# Side-chain replacements in a nanobody designed against a tRNA-binding domain

The target was the tRNA-binding domain of methionine--tRNA ligase from Halalkalibacterium halodurans: DFSKVELRIAEVIDAEPVKKADRLLKIQLDLGYEKRQVVSGIAKYYSPSDLIGKKVICVTNLKPVKLRGELSQGMILAGSEGDQLRLATVDGALPNGSLVK

The starting binder was a nanobody (VHH): QVQLQESGGGLVQPGGSLRLSCAASGFTFILYYMYWVRQAPEKGLEWVSTIFPFQDLTYYKDSVKGRFTVSRDNAKNTLYLQMNSLKPEDAAQYYCAKPDRVAEIDSTEGLSRGQGTQVTVSS

Predicted starting complex, target first:
């Protein structure tokens, strides 16, 4: 069933803290064909300014959810080890919206 | 048709453990946030835990943090709740649930539930 999960490259175009949720960031992603908001619990690892311009890998076909009232229309992938977390990305230039397999 | 079937409930003493399972079918399980909710006798429905489509992120009601662990096996379309250090106040009918519409991460509304499995904590 993993083949049913859609992954695409997206670019972070804005990020802000979520009010009264010190671990959450609301992140605006550019997928090329559209822009969407995701909410991610990475605030202790990344500041909003660290994120602008980064390419990330977004799961684009999840059912949406609200976190602290903020709509999240996807998930950005990260690797983690112990108390370290790093966002997954591509090692070169690809257009926003490119499929990841 | 959506089907959710909970199992694994039973009678335990305070401090004991149970592992609940929920077999899911009729929807693309891997794409859904999945919830555990519970209802004690003569009380309303109470949110317990939510897990993201992948097992990386989990959310818990404060009173169960550190004692309960939600997990999922996407290859088997199964949701789990490991309950340790059970207390009398954890006694309830436990339901596996799937959102029918956009829901808050800790919602009891807008969810389809199974039949539930009974957890009883007593000496």

The site centred on target residues Asn61 to Gly69, a stretch of loop and strand that offered backbone hydrogen bonds, nonpolar side chains and positive charges. The nanobody's CDR3 loop lay along this stretch, while CDR1 also reached target Lys4 and Val5, and CDR2 reached target Met75. Residues are numbered sequentially along each chain, not by an antibody scheme.

All structures and binding outcomes described here were computed, not measured. Each mutant was made from, and compared with, the best design so far, called the reference.

## 1. Tyr32 to Phe, Pro53 to Gly, Glu104 to Tyr

In the starting binder, Tyr32 touched target Lys63 and Pro53 touched target Leu62. Glu104 lay against target Lys66 and hydrogen-bonded to the backbone of Arg68 and Gly69. The mutant was predicted to bind much more weakly. It could not be placed reliably on the target, so no single replacement could be blamed.

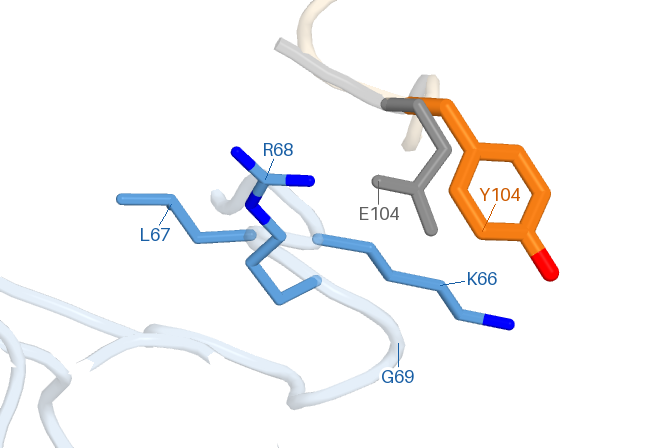
Binder Glu104 (gray) to Tyr (orange), with target Lys66, Leu67, Arg68 and Gly69 in blue. These views use one predicted model apiece and draw its polar contacts as dashes; the description keeps to bonds found in a majority of the models.

## 2. Ile30 to Leu, Phe52 to Ser, Ala103 to Val

Ile30 in CDR1 contacted target Val5, Phe52 in CDR2 contacted target Met75, and Ala103 in CDR3 shared a backbone hydrogen bond with target Lys66. The replacements were predicted to stabilize the complex, and this mutant became the reference.

Leu30 now touched target Asp1, Val103 kept the backbone bond, and Ser52 had no consistent partner. Binder Asp56 took over the contact with Met75, and Ile105 reached target Leu67. Removing the bulky ring may have let CDR2 settle differently, although the three effects were not separated.

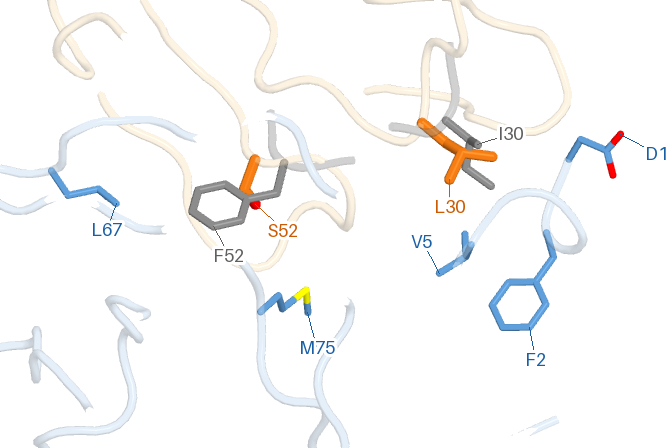
Ile30 to Leu and Phe52 to Ser, with target Asp1, Val5, Leu67 and Met75.

## 3. Val102 to Glu, Val103 to Gly

Binder Val102 nestled against target Pro64, Val65 and Lys66, while Val103 bonded to the Lys66 backbone. This pair was predicted to be very harmful. Gly103 kept the bond, but Glu102 only grazed the target. A charged group probably suited this nonpolar contact poorly, and glycine may have loosened CDR3.

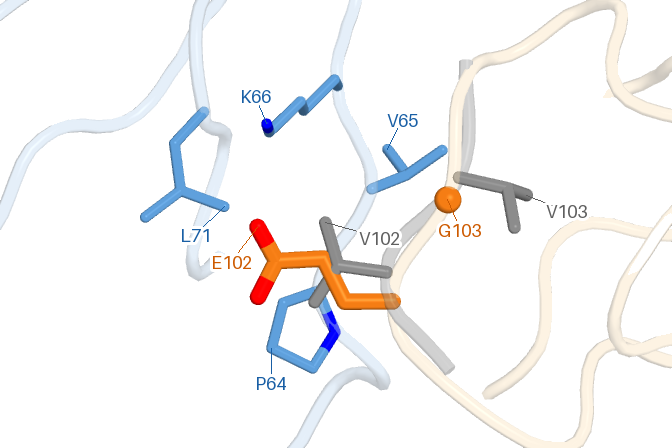
Val102 to Glu and Val103 to Gly, beside target Pro64, Val65, Lys66 and Leu71.

## 4. Tyr32 to Trp, Tyr59 to Phe

Binder Tyr32 rested on target Lys63, and Tyr59 in CDR2 on target Leu67. The mutant was predicted to bind more tightly, and both replacements were carried forward in the new reference. Each ring kept its partner. The broader indole may have covered more of the lysine's hydrocarbon chain, while a ring without a hydroxyl may have better suited the leucine.

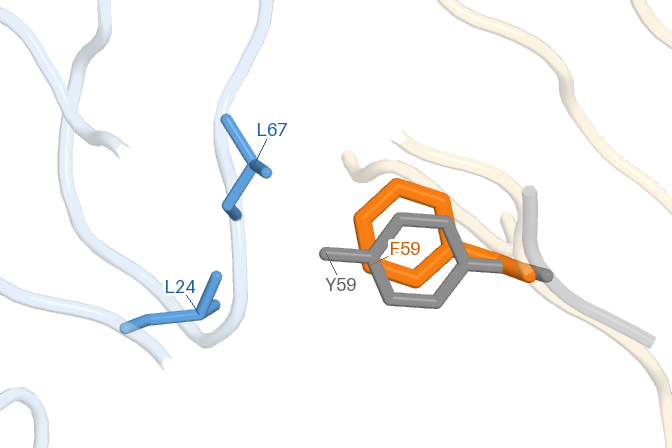
Tyr59 to Phe, with target Leu24 and Leu67.

## 5. Leu31 to Ala, Glu104 to Tyr

Binder Leu31 contacted target Asn61 and Leu62 and shared a backbone hydrogen bond with Lys63. Glu104 held the backbone of target Arg68 and Gly69. The replacements were predicted to destabilize the complex severely, and no reliable binding geometry emerged. Tyr104 was shared with mutant 1, casting suspicion on the loss of glutamate, though the shorter Ala31 could also have contributed.

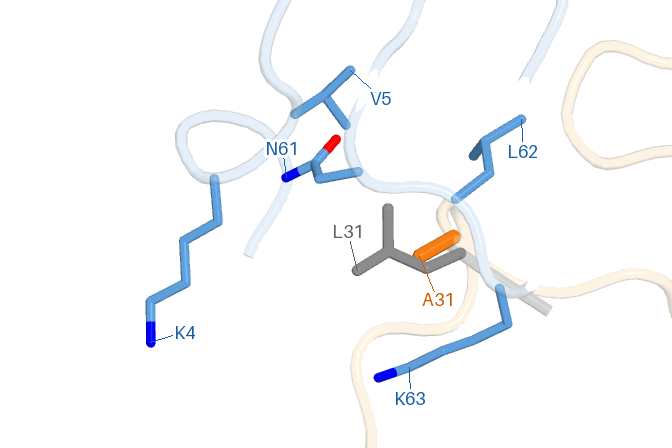
Leu31 to Ala, near target Asn61, Leu62 and Lys63.

## 6. Leu31 to Ser, Glu104 to Lys

The same binder residues were replaced: Leu31, beside target Asn61 and Leu62, and Glu104, beside target Lys66, Arg68 and Gly69. Much weaker binding was predicted, and the nanobody's placement was uncertain. Reversing the charge near two basic target residues plausibly caused repulsion, and serine offered little nonpolar surface.

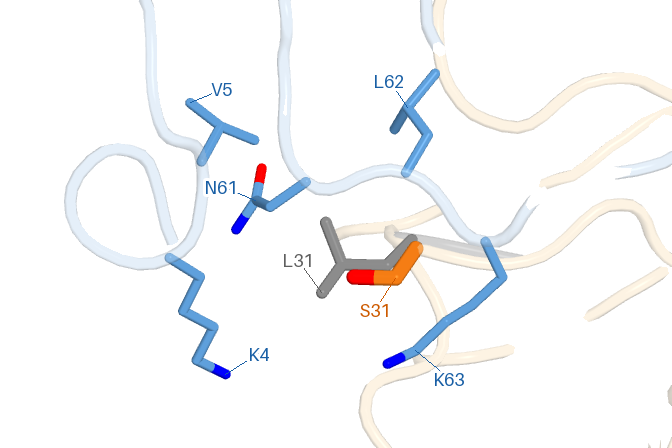
Leu31 to Ser, laid onto the reference's pose, with target Asn61, Leu62 and Lys63.

## 7. Phe59 to Tyr, Val102 to Thr

Binder Phe59 lay against target Leu67, and Val102 against target Pro64, Val65 and Lys66. The combination was predicted to be harmful. All these contacts persisted, so they did not explain the result. Each replacement put a hydroxyl beside nonpolar surface, where shedding water may have been costly.

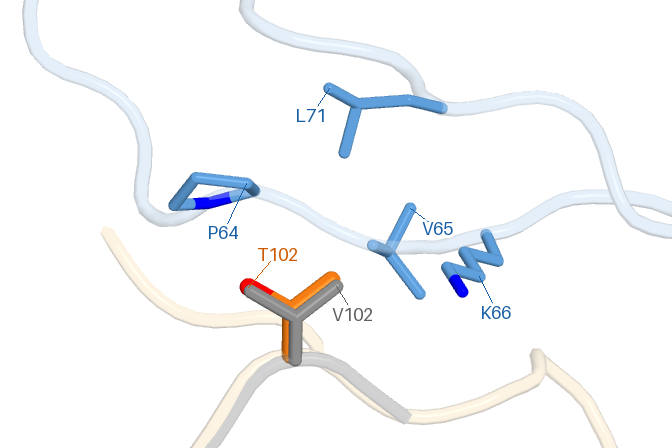
Val102 to Thr, with target Pro64, Val65, Lys66 and Leu71.

## 8. Leu30 to Met, Glu104 to Arg, Ile105 to Leu

Binder Leu30 touched target Asp1. Glu104 bonded to the target backbone at Arg68 and Gly69, and Ile105 at Lys66. The mutant was predicted to bind far more weakly.

Met30 reached target Phe2 and Val5, and Leu105 added target Leu67, but Arg104 made neither of the glutamate's hydrogen bonds. Arginine cannot stand in for a carboxylate as an acceptor, and the extra packing apparently did not compensate.

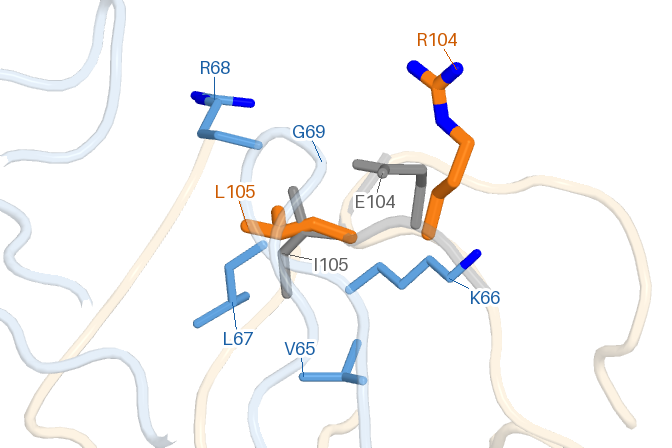
Ile105 to Leu and Glu104 to Arg, along target Val65 to Gly69.

## 9. Tyr33 to Phe, Phe59 to Tyr

Binder Tyr33 contacted target Val65, and Phe59 contacted target Leu67. These replacements were predicted to destabilize the complex. Both rings kept their partners, although binder Phe54 lost target Leu62. As in mutant 7, the result was consistent with a preference for Phe at 59, but Phe33 may have shared the cost.

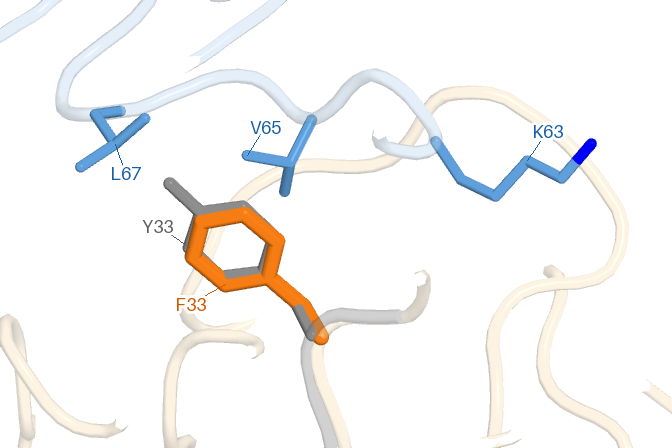
Tyr33 to Phe, near target Lys63, Val65 and Leu67.

## 10. Leu31 to Tyr, Leu57 to Asn, Ile105 to Tyr

Binder Leu31 lay along target Asn61 to Lys63, Leu57 brushed target Leu24, Val39, Gly41 and Leu67, and Ile105 bonded to the target Lys66 backbone. The set was predicted to be harmless but brought no gain, so the reference stood.

Tyr31 hydrogen-bonded to the backbone of target Lys4, and Tyr105 to target Arg68, while binder Thr28 lost Lys4. Both tyrosines preserved the original backbone bonds, which may explain the tolerance.

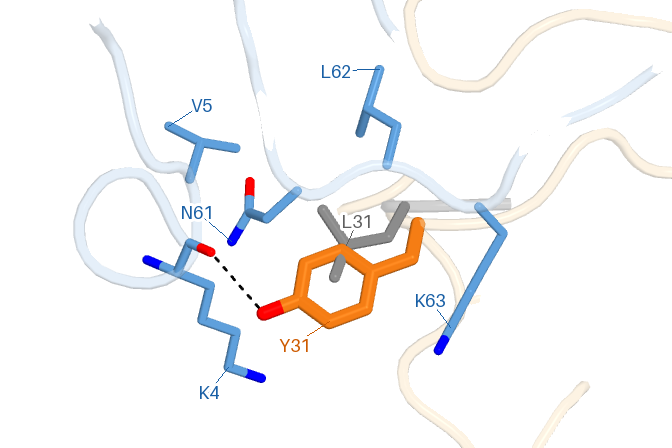
Leu31 to Tyr, with target Lys4, Asn61, Leu62 and Lys63.

## 11. Thr28 to Ile, Val102 to Glu

Binder Thr28 touched target Lys4, and Val102 spanned target Pro64 to Lys66. A far less stable complex was predicted. Ile28 retained its partner, whereas Glu102 touched target Pro64 and Leu71 and gave up Val65 and Lys66. Together with mutants 3 and 7, this suggested that position 102 needed a compact nonpolar side chain.

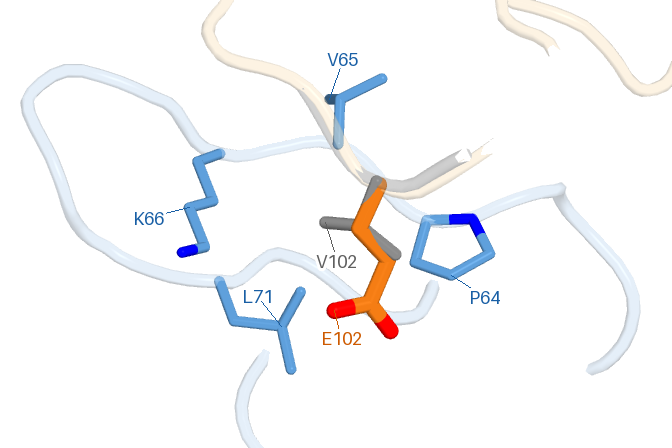
Val102 to Glu, beside target Pro64, Val65, Lys66 and Leu71.

## 12. Thr28 to Ser, Tyr33 to Arg, Leu57 to Trp

Binder Thr28 and Tyr33 contacted target Lys4 and Val65, respectively, and Leu57 skimmed the surface around target Val39. The replacements were predicted to be very harmful. The modelled complex was too uncertain to assign contacts. A positive charge near target Lys63 and excess bulk at 57 were both possible causes.

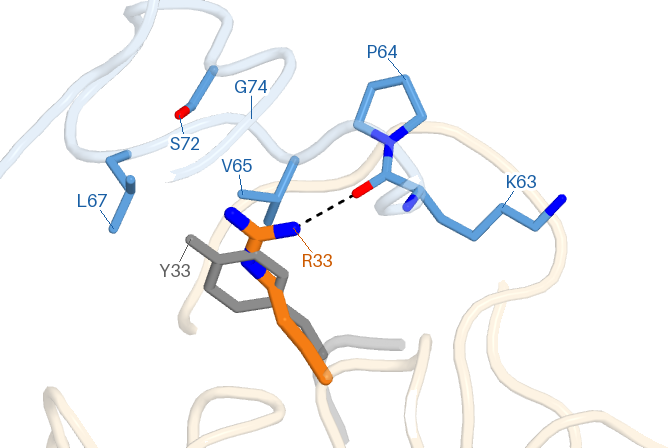
Tyr33 to Arg, with target Lys63, Pro64, Val65 and Leu67.

## 13. Leu30 to Ile, Ser52 to Phe, Phe54 to Leu

Binder Leu30 touched target Asp1, Ser52 had no regular partner, and Phe54 rested on target Leu62 and Met75. This mutant was predicted to bind much more weakly.

Ile30 added target Val5, and Phe52 met target Leu67 and Met75. Leu54 shifted to target Val5 and Val59, and binder Asp56 lost Met75. The restored ring may have displaced its CDR2 neighbours from the methionine.

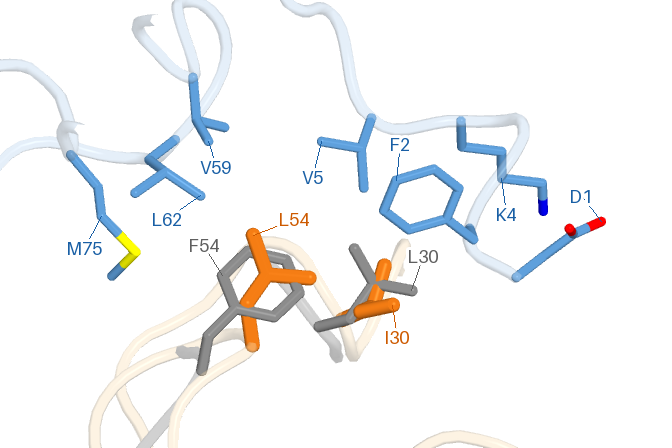
Phe54 to Leu and Leu30 to Ile, with target Asp1, Val5, Val59, Leu62 and Met75.

## 14. Leu31 to Tyr, Phe59 to Met

Binder Leu31 contacted target Asn61 to Lys63, and Phe59 contacted target Leu67. Predicted binding was essentially unchanged, and the reference was retained. Tyr31 again bonded to target Lys4 as binder Thr28 lost it, while Met59 made no lasting contact. Either the contact at 59 was dispensable or Tyr31 offset its loss.

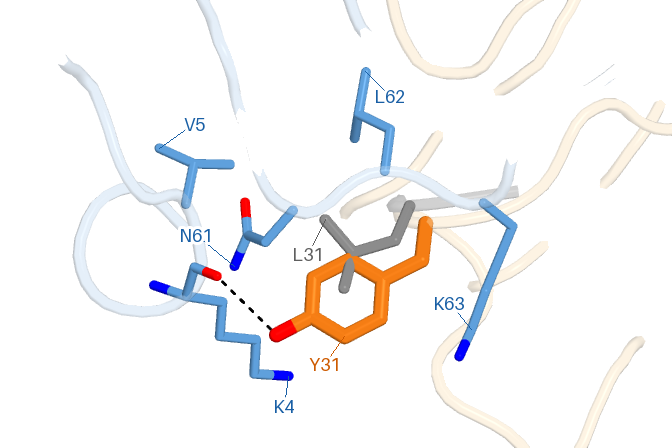
Leu31 to Tyr, near target Lys4, Val5 and Asn61 to Lys63.

## 15. Tyr33 to Leu, Leu57 to Tyr, Val103 to Ile

Binder Tyr33 lay on target Val65, Leu57 sat loosely near target Gly41, and Val103 bonded to the target Lys66 backbone. The combination was predicted to destabilize the complex greatly. The contacts did not show why: Leu33 and Ile103 kept their partners, and Tyr57 gained a hydrogen bond to the Gly41 backbone.

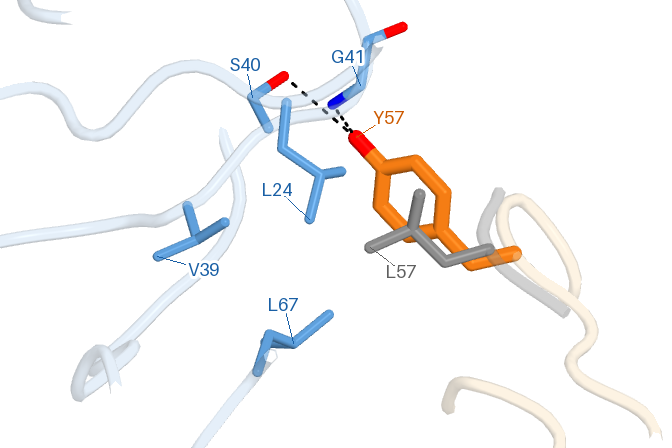
Leu57 to Tyr, with target Leu24, Val39, Gly41 and Leu67.

## 16. Leu30 to Ile, Trp32 to Ser, Phe59 to Tyr

These binder residues touched target Asp1, Lys63 and Leu67, respectively. Replacing them was predicted to be very harmful. Ile30 moved to target Val5 and Tyr59 stayed on Leu67, but Ser32 no longer held Lys63. The predicted loss exceeded that in mutants 7 and 9, which also carried Tyr59, so uncovering the lysine probably contributed.

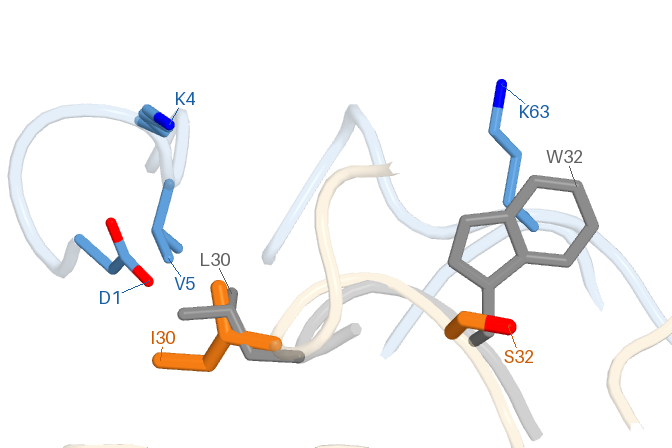
Leu30 to Ile and Trp32 to Ser, with target Asp1, Lys4, Val5 and Lys63.

## 17. Trp32 to Tyr, Pro99 to Lys

Binder Trp32 covered target Lys63, and Pro99 in CDR3 made only glancing contact with target Val65. The mutant was predicted to bind more weakly. Tyr32 kept Lys63, and Lys99 found no stable partner. Target Lys66 lost both its packing with binder Val102 and its backbone bond with Val103, suggesting that proline had helped to shape CDR3.

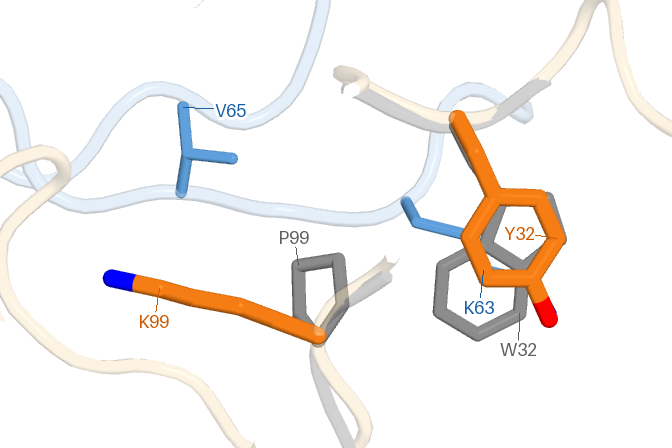
Trp32 to Tyr and Pro99 to Lys, beside target Lys63 and Val65.

## 18. Trp32 to Tyr, Ser52 to Phe, Val103 to Ala

Binder Trp32 contacted target Lys63, Ser52 lacked a consistent contact, and Val103 bonded to the target Lys66 backbone. Restoring the three starting residues was predicted to destabilize the complex severely.

Tyr32 and Ala103 kept those contacts. Phe52 again occupied target Leu67 and Met75, while binder Phe54 lost target Leu62 and Asp56 lost Met75. The resemblance to mutant 13 supported the inference that bulk at 52 disturbed CDR2.

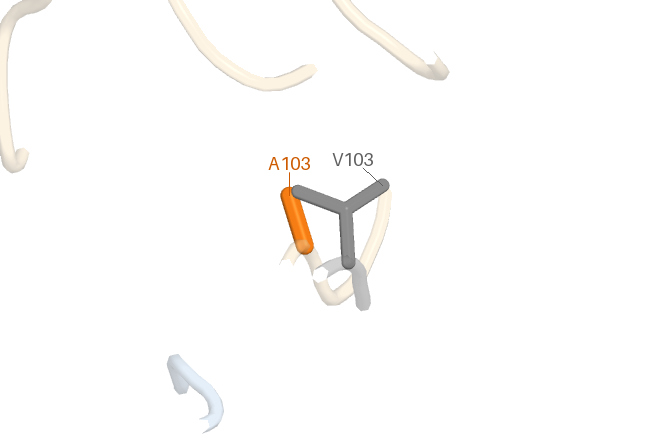
Val103 to Ala, with no target residue close enough to be drawn.

## 19. Tyr33 to Phe, Phe54 to Val, Leu57 to Lys

Binder Tyr33 touched target Val65, Phe54 bridged target Leu62 and Met75, and Leu57 brushed the patch around target Val39. Far weaker binding was predicted. Phe33 kept Val65, but Val54 touched only target Val59, and Lys57 scarcely reached Met75. Valine was probably too short to replace the bridging ring.

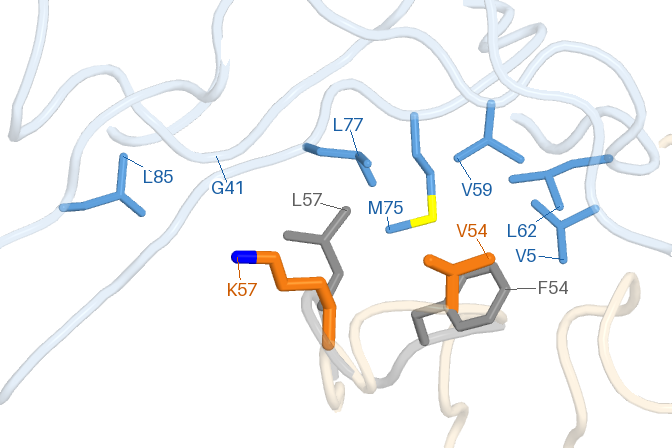
Phe54 to Val and Leu57 to Lys, with target Gly41, Val59, Leu62 and Met75.

## The best design and what the target favors

Mutant 4 was the best design and was predicted to bind far more tightly than the starting nanobody. It carried Ile30 to Leu, Tyr32 to Trp, Phe52 to Ser, Tyr59 to Phe and Ala103 to Val.

Its sequence was: QVQLQESGGGLVQPGGSLRLSCAASGFTFLLWYMYWVRQAPEKGLEWVSTISPFQDLTFYKDSVKGRFTVSRDNAKNTLYLQMNSLKPEDAAQYYCAKPDRVVEIDSTEGLSRGQGTQVTVSS

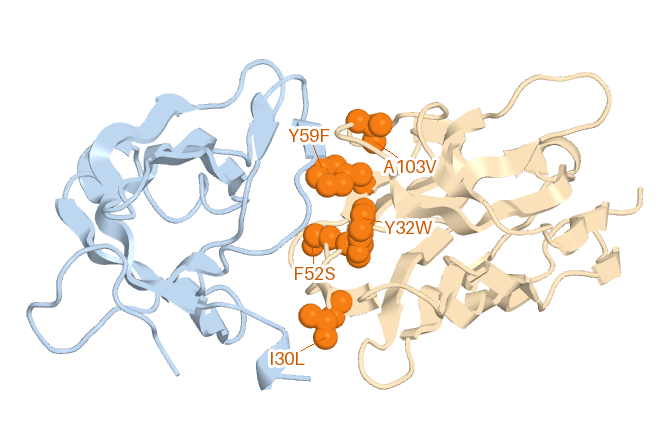
The final complex, with the target in pale blue, the binder in pale orange and side chains that differ from the start as orange spheres.

The predictions favored a binder that paired with the target's backbone, through binder position 31 at Lys63 and positions 103 and 105 at Lys66. In CDR3 they favored a compact nonpolar Val102 against target Pro64 to Lys66, and an acidic Glu104 bonded to the target loop at Arg68 and Gly69. Aromatic binder residues supplied much of the remaining interface: Trp32 on target Lys63, Tyr33 on Val65, Phe54 across Leu62 and Met75, and Phe59 on Leu67. A small residue at 52 appeared to leave room for this arrangement. Positions 31 and 105 tolerated tyrosine, although its added hydrogen bonds came with no net predicted gain.

The predictions disfavored polar or charged residues at 102, loss of Glu104 or Pro99, a ring at 52, a hydroxyl on the ring at 59, and removal of the rings at 32, 33 or 54. Because every mutant combined several replacements, these preferences are inferences, firmest where different mutants repeated the same pattern.